Designing a minibinder for a putative pre-16S rRNA nuclease

This site asks a helical binder to cover nonpolar side chains scattered across a loop, a strand and helices, while accommodating the charged groups among them. Burying hydrocarbon is generally favorable, but stripping water from an unpaired charge is costly. The target is a putative pre-16S rRNA nuclease from Acidobacteriota, and the binder has 65 residues. All structures and changes in binding described here are predictions, not measurements.

Target sequence: MTDMDSQPLSRTLAIDIGDAFVGLAMTDRLGVTIEPLFTLRRTRLKDDVKNIARLVRKHEITEIVAGLPLNMDGTEGKRALVSREFAEAVAQATGIAVVCFDERLTTREAHERLNQAGYGTQNRKEVLDQVAAVVLLESYLAEKAYRAARETPPVV

Starting binder: SRFERFLRAFEEVDPSDIEALKRLIEKVKAEAIRALKEGDKRLAKKFRRLAIELYIKLIVARANQ

The predicted pose of the binder on its target:
Amino acid sequence: MTDMDSQPLSRTLAIDIGDAFVGLAMTDRLGVTIEPLFTLRRTRLKDDVKNIARLVRKHEITEIVAGLPLNMDGTEGKRALVSREFAEAVAQATGIAVVCFDERLTTREAHERLNQAGYGTQNRKEVLDQVAAVVLLESYLAEKAYRAARETPPVV
Amino acid sequence: SRFERFLRAFEEVDPSDIEALKRLIEKVKAEAIRALKEGDKRLAKKFRRLAIELYIKLIVARANQ
């Protein structure tokens, strides 16, 4: 049995925190592929966080990323503060630090990806939020890989 | 190439056929894992992206039921 077959290196959960729904996606046990989980309808913060904590235990999540809905000029508004509060509550309930990740481009990309798949004129927020969670996780993993490549010393 | 074969399958799959989408997703996920085990990180990322596109089709197909 190889080390790669015996343990996950990282299992990441992405949380797209919307007004009515929380979109959820995660990596496989090897951290290679991304799959949507489902969308939670928002209720009370405490109950929403309890449901996420249950998923974290069930799937042995080791890393959590939450979307940070910045204003288009890159500043934090009320939506970003709400998302940070939610992320903090998740961190407290799970004991896993939550990375807040800039989602300005991922929401637009989620709309584009849905249009390409034939979801053009439908406007169900639950569907958009589910796809946004997948796009968020994809973008987060790409940013991590990009930063890792830049941190490798150049051959001089 | 094997990626081009799967890209063609992605283009040809009936976007309303939930079971065909699920079957193709499993095959593409397996190819992403295989490519990573072979050390081909670029190919693994291509298969990961293709699996994500299939998942989005699946989400849309389920929403249209």

The binder presents its second and third helices to the target. Each candidate carries replacements made in the best design so far, the incumbent. Replaced residues always belong to the binder.

Candidate 1 is Arg49Trp/Ile52Ala. Arg49 forms salt bridges with target Glu109 and Glu138, close to the like charge of Arg113, while Ile52 rests on target Ile34, Val134 and Glu138. When these replacements enter the binder, predicted affinity falls. Both new side chains only graze the target, so lost charge pairing and lost packing may each contribute.

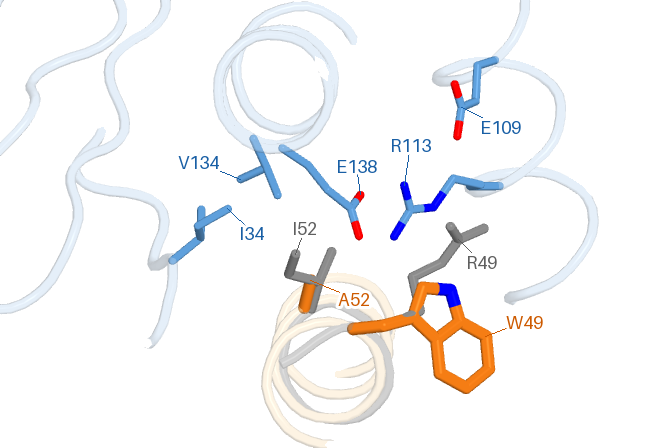
Arg49Trp/Ile52Ala near target Ile34, Glu109, Val134 and Glu138, with old side chains gray, new ones orange and target residues blue. Each close-up shows one of several predicted models, with close polar atoms joined by dashes; the discussion ignores those that don't recur across predictions.

Candidate 2 is Leu36Phe/Ile52Val. Leu36 touches target Val32, and Ile52 lies against target Ile34, Val134 and Glu138. This variant is predicted to bind better and becomes the incumbent. Val52 keeps the same partners, while Phe36 adds target Leu30. Wider coverage of that nonpolar loop plausibly outweighs the salt bridges lost to target Glu35 and Glu138, though neither replacement is tested alone.

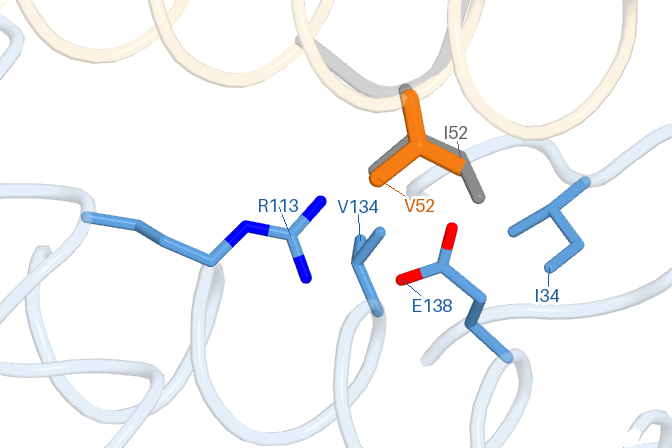
Ile52Val beside target Ile34, Val134 and Glu138.

Candidate 3 is Ala32Val/Arg48Phe/Tyr55Phe. Ala32 skims target Val32 and Thr33. Arg48 hydrogen-bonds to the target's Val32 backbone and contacts its Ile34 and Leu141, while Tyr55 covers target Glu35 and Pro36. The replacements yield a binder expected to grip far less firmly than the incumbent. All three new residues make contact, but Phe48 cannot supply the hydrogen bond, and binder Val52 loses target Val134. The added bulk may disturb the fit.

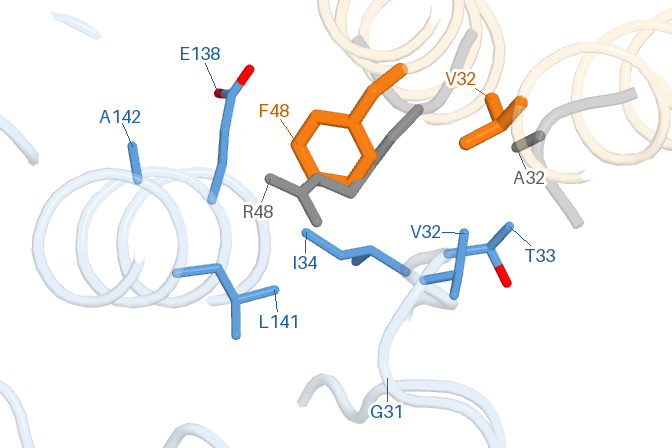
Arg48Phe/Ala32Val near target Val32, Thr33, Ile34 and Leu141.

Candidate 4 is Ala32Trp/Phe36Val/Ile56Val. Ala32 and Phe36 face the loop around target Val32, and Ile56 meets target Arg113 and Val131. With these replacements, computed affinity drops steeply. Val56 retains its partners, but Val36 loses target Leu30. Trp32 reaches target Val32, Thr33 and Ile34, apparently at the expense of binder Arg48, which loses its hydrogen bond and its contact with target Leu141.

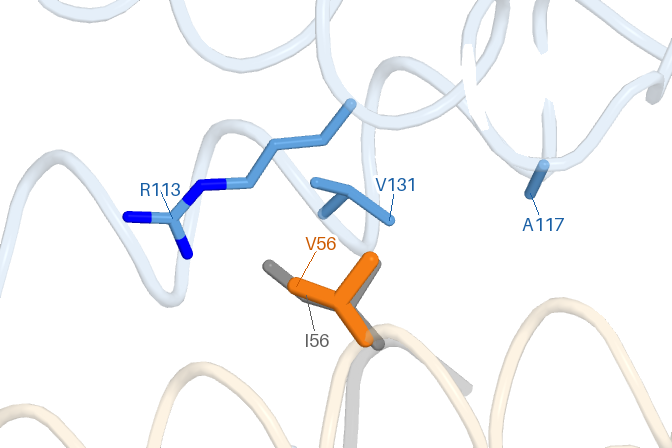
Ile56Val beside target Arg113 and Val131.

Candidate 5 is Lys29Thr/Phe36Glu. Lys29 leans on target Thr33, and Phe36 spans target Leu30 and Val32. The variant is predicted to bind worse and is dropped. Thr29 preserves its contact, whereas Glu36 reaches only target Val32. A carboxylate is probably a poor cover for this greasy loop.

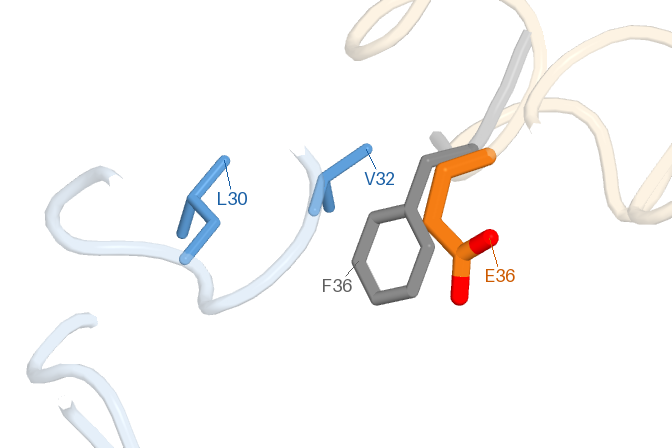
Phe36Glu beside target Leu30 and Val32.

Candidate 6 is Phe36Leu/Val52Ala/Tyr55Asn. The original side chains cover, respectively, target Leu30 and Val32; Ile34, Val134 and Glu138; and Glu35 and Pro36. The resulting binder has a much weaker modelled grip. Leu36 gives up target Leu30, and Ala52 hardly reaches the surface. Asn55 hydrogen-bonds to the target's Ile34 backbone, but this seemingly cannot repay so much lost nonpolar contact.

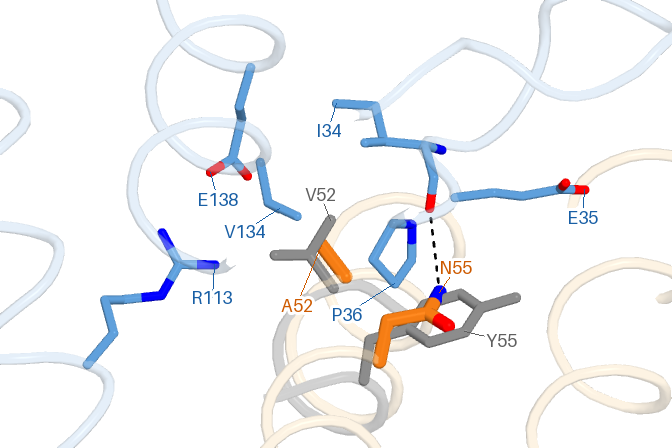
Tyr55Asn/Val52Ala near target Ile34, Pro36, Val134 and Glu138.

Candidate 7 is Lys37Tyr/Asn64Arg. Lys37 brushes target Leu30, and Asn64 brushes target Tyr119 and Gln122. When both are replaced, predicted affinity roughly holds, and the incumbent stays. Tyr37 settles against target Met4 and Leu30, and Arg64 hydrogen-bonds to the target's Gly118 backbone. These peripheral contacts may be too exposed to add much.

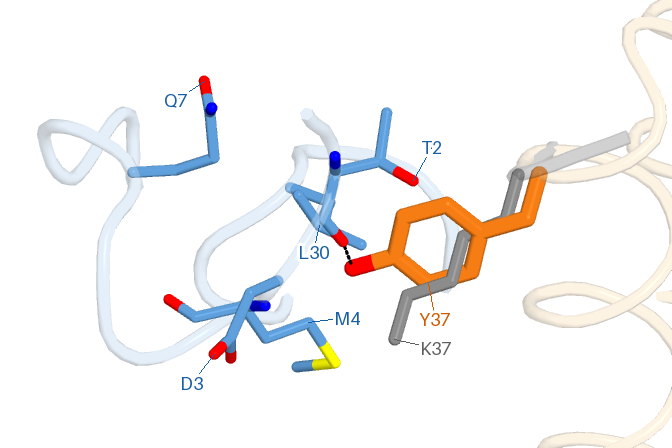
Lys37Tyr near target Met4 and Leu30.

Candidate 8 is Tyr55Val/Ile59Phe/Asn64Phe. Tyr55 lies over target Glu35 and Pro36, Ile59 meets target Pro36, Gln130 and Val131, and Asn64 is marginal. The variant shows no clear predicted gain or loss and is set aside. Val55 keeps target Pro36, Phe59 keeps the isoleucine's partners, and Phe64 makes only glancing contact. The larger residue at 59 might offset the smaller one at 55.

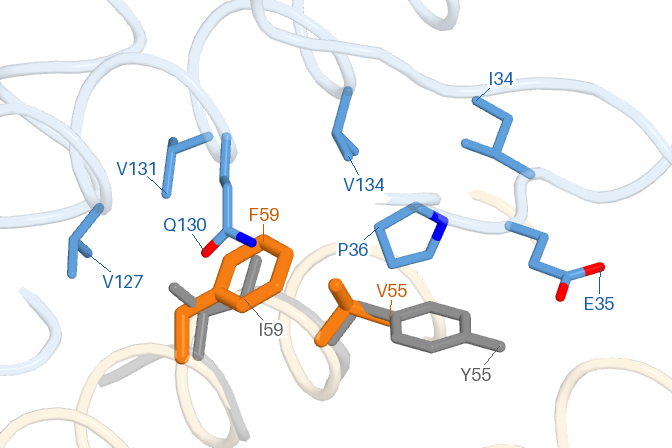
Ile59Phe/Tyr55Val around target Pro36, Gln130 and Val131.

Candidate 9 is Arg49Tyr/Glu53Asn/Ile59Ala. Arg49 now only grazes target Glu138, Glu53 forms a salt bridge with target Arg113, and Ile59 contacts target Pro36, Gln130 and Val131. This binder is expected to grip about as firmly as the incumbent, which remains. Ala59 surrenders most of its packing. However, Tyr49 lies against target Arg113, Asn53 hydrogen-bonds to it, and binder Ile56 gains target Leu114, perhaps compensating.

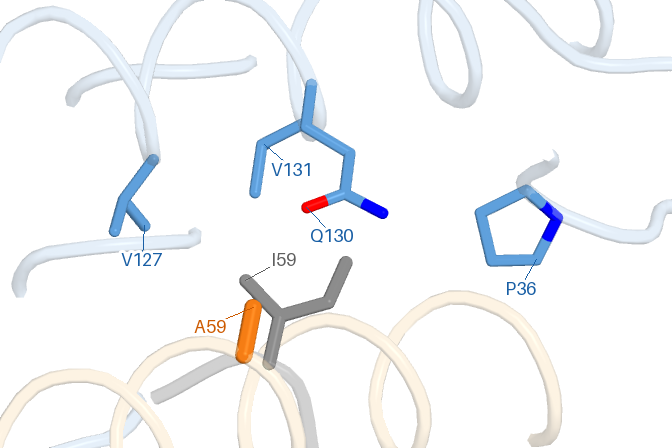
Ile59Ala near target Pro36, Val127, Gln130 and Val131.

Candidate 10 is Arg48Gly/Arg49Ile/Glu53Gln. Arg48 engages target Val32, Ile34 and Leu141, Arg49 skims target Glu138, and Glu53 pairs with target Arg113. With these changes, predicted affinity declines. None of the new residues makes substantial contact. Glycine removes a well-connected side chain and tends to destabilize helices, making it a likely contributor.

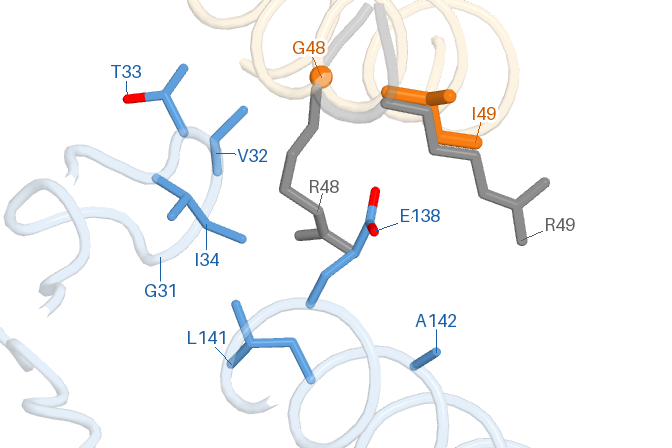
Arg48Gly/Arg49Ile near target Val32, Ile34, Glu138 and Leu141.

Candidate 11 is Ala32Tyr/Tyr55Val/Ile59Trp. Ala32 sits just off target Val32 and Thr33, while Tyr55 and Ile59 share target Pro36. The variant is predicted to bind far worse and is discarded. Its position on the target is too uncertain for contacts to explain the loss. Since candidate 8 tolerated Val55, crowding by Tyr32 or Trp59 is a reasonable guess.

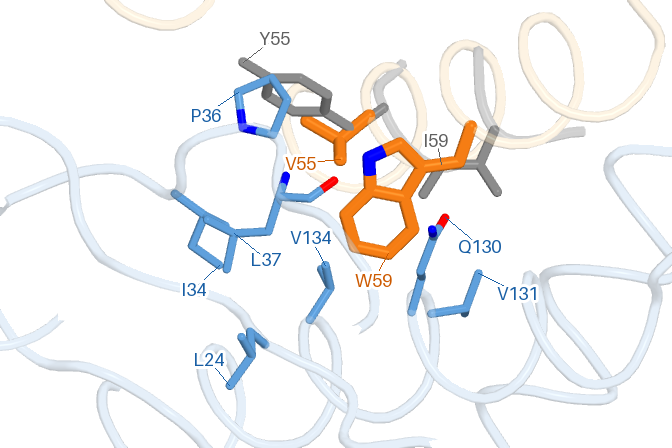
Ile59Trp/Tyr55Val near target Pro36, Gln130 and Val131.

Candidate 12 is Lys37Arg/Glu53Gln. Lys37 is at the fringe of target Leu30, and Glu53 pairs with target Arg113. The binder's modelled grip is essentially unchanged, so the incumbent stands. Arg37 remains marginal, and Gln53 only brushes target Arg113. The salt bridge thus appears dispensable, which points to position 48 or 49 for the loss in candidate 10.

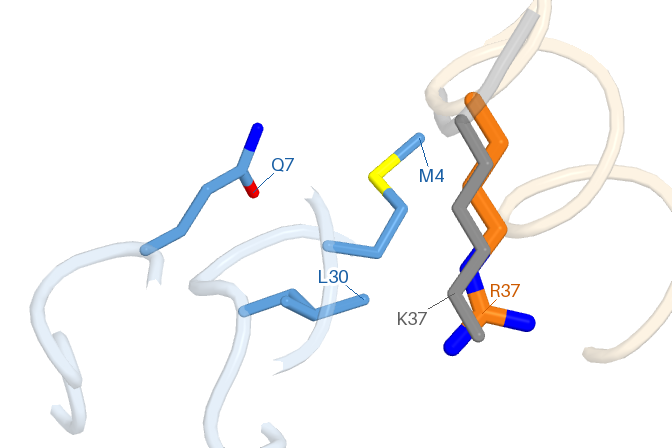
Lys37Arg near target Met4, Gln7 and Leu30.

Candidate 13 is Ala32Val/Arg49Phe/Val52Met. Ala32 and Arg49 make faint contacts, while Val52 sits against target Ile34, Val134 and Glu138. When these are exchanged, computed affinity falls. Met52 adds target Val135, Phe49 meets target Glu138, and binder Val32 presses against the target loop. Binder Arg48 trades its backbone hydrogen bond for a salt bridge with target Glu138. The richer contacts do not explain the loss, but enlarging position 32 again accompanies one.

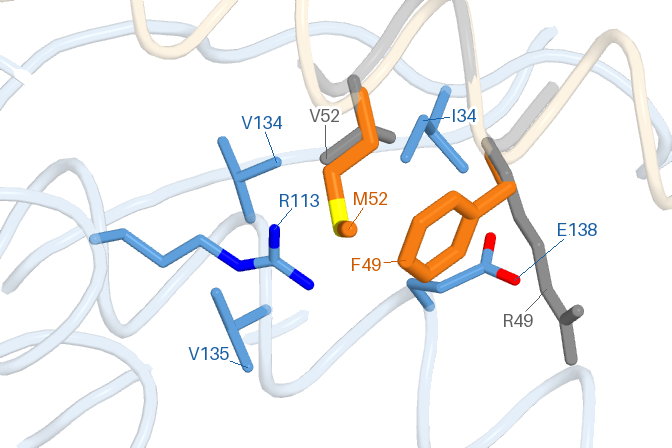
Val52Met/Arg49Phe near target Ile34, Val134, Val135 and Glu138.

Candidate 14 is Lys29Ser/Phe36Trp/Val60Leu. Lys29 contacts target Thr33, Phe36 covers target Leu30 and Val32, and Val60 meets target Ala117 and Tyr119. This variant is expected to bind worse and is dropped. Ser29 largely withdraws, Leu60 exchanges target Ala117 for Leu114, and Trp36 misses target Leu30 despite its size. Binder Arg48 also loses its hydrogen bond. Shape may matter more than bulk along this loop.

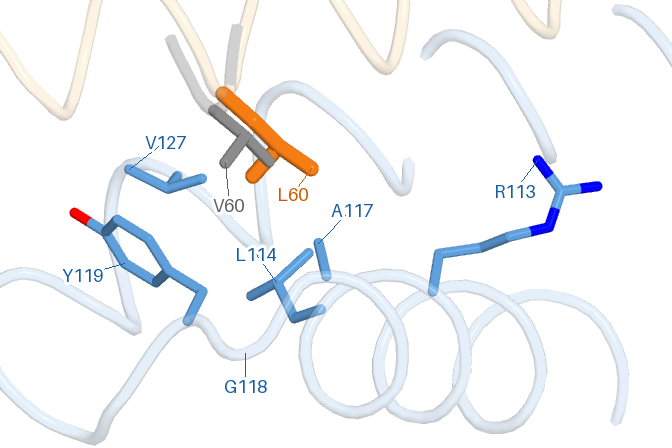
Val60Leu near target Leu114, Ala117 and Tyr119.

Candidate 15 is Arg49Lys/Ala51Ile/Asn64Arg. Arg49 grazes target Glu138, Ala51 has no lasting contact, and Asn64 skims target Tyr119 and Gln122. The replacements yield a binder predicted to grip more firmly, and it becomes the incumbent. Lys49 lies against target Glu138, Ile51 reaches target Thr33, and Arg64 rests on target Tyr119 while hydrogen-bonding to the Ala117 backbone. Binder Lys29 regains its salt bridge with target Glu35, although Arg48 loses its hydrogen bond and Val52 loses target Ile34. Arg64 brought no gain in candidate 7, so the benefit may depend on its companions.

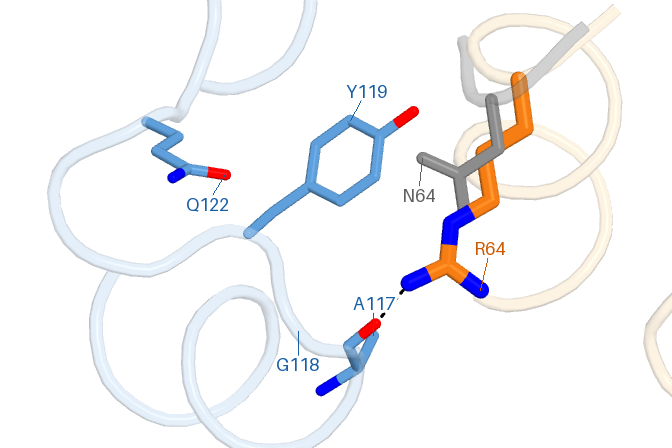
Asn64Arg beside target Ala117, Gly118 and Tyr119.

Candidate 16 is Ile59Gln/Arg64Tyr. Ile59 touches target Pro36, Gln130 and Val131, and Arg64 engages target Ala117 and Tyr119. With this pair, predicted affinity falls. Gln59 loses target Pro36, while Tyr64 keeps target Tyr119 and hydrogen-bonds to the Gly120 backbone. Because Ala59 was tolerated, the cost may come from burying a polar amide, or from removing the arginine.

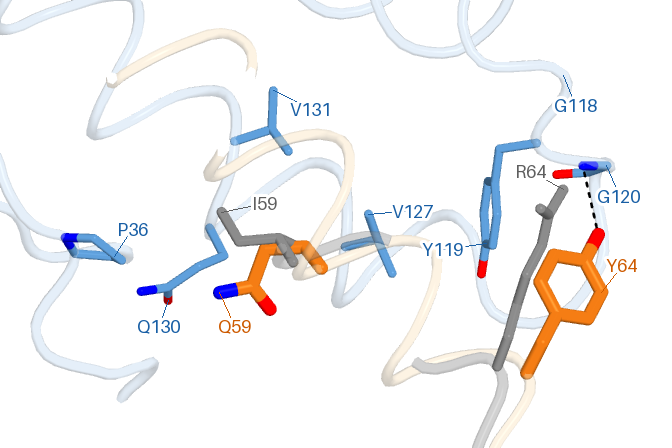
Ile59Gln/Arg64Tyr near target Pro36, Tyr119, Gly120 and Val131.

The best design is candidate 15, which carries Leu36Phe/Arg49Lys/Ala51Ile/Ile52Val/Asn64Arg and is predicted to bind far better than the starting binder.

Final binder: SRFERFLRAFEEVDPSDIEALKRLIEKVKAEAIRAFKEGDKRLAKKFRKLIVELYIKLIVARARQ

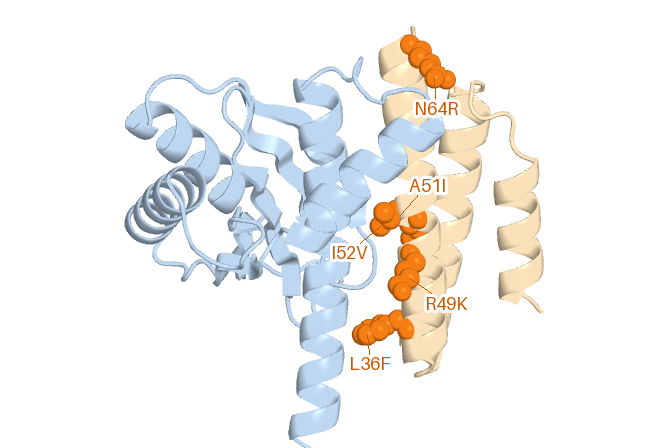
The final complex, with the target pale blue, the binder pale orange and side chains that differ from the start as orange spheres.

The predictions favor a largely nonpolar face with polar residues at its rim, although grouped replacements leave individual credit uncertain. Binder Ile33, Phe36 and Ile51 cover the target loop from Leu30 to Thr33. Along the third helix, Val52 meets target Val134 and Glu138, Tyr55 and Ile59 share target Pro36, Ile56 meets target Arg113 and Val131, and Val60 and Ala63 meet target Tyr119. Long basic side chains suit binder positions 29, 48, 49 and 64, where their hydrocarbon stems can lie against the surface. Positions 37 and 53 appear forgiving.

The predictions disfavor enlarging binder Ala32, replacing Phe36 or Arg48, and putting alanine or methionine at 52. Tryptophan and glutamine at 59 are also suspect. They favor side chains sized to fit their patch of the target over those that merely add contacts.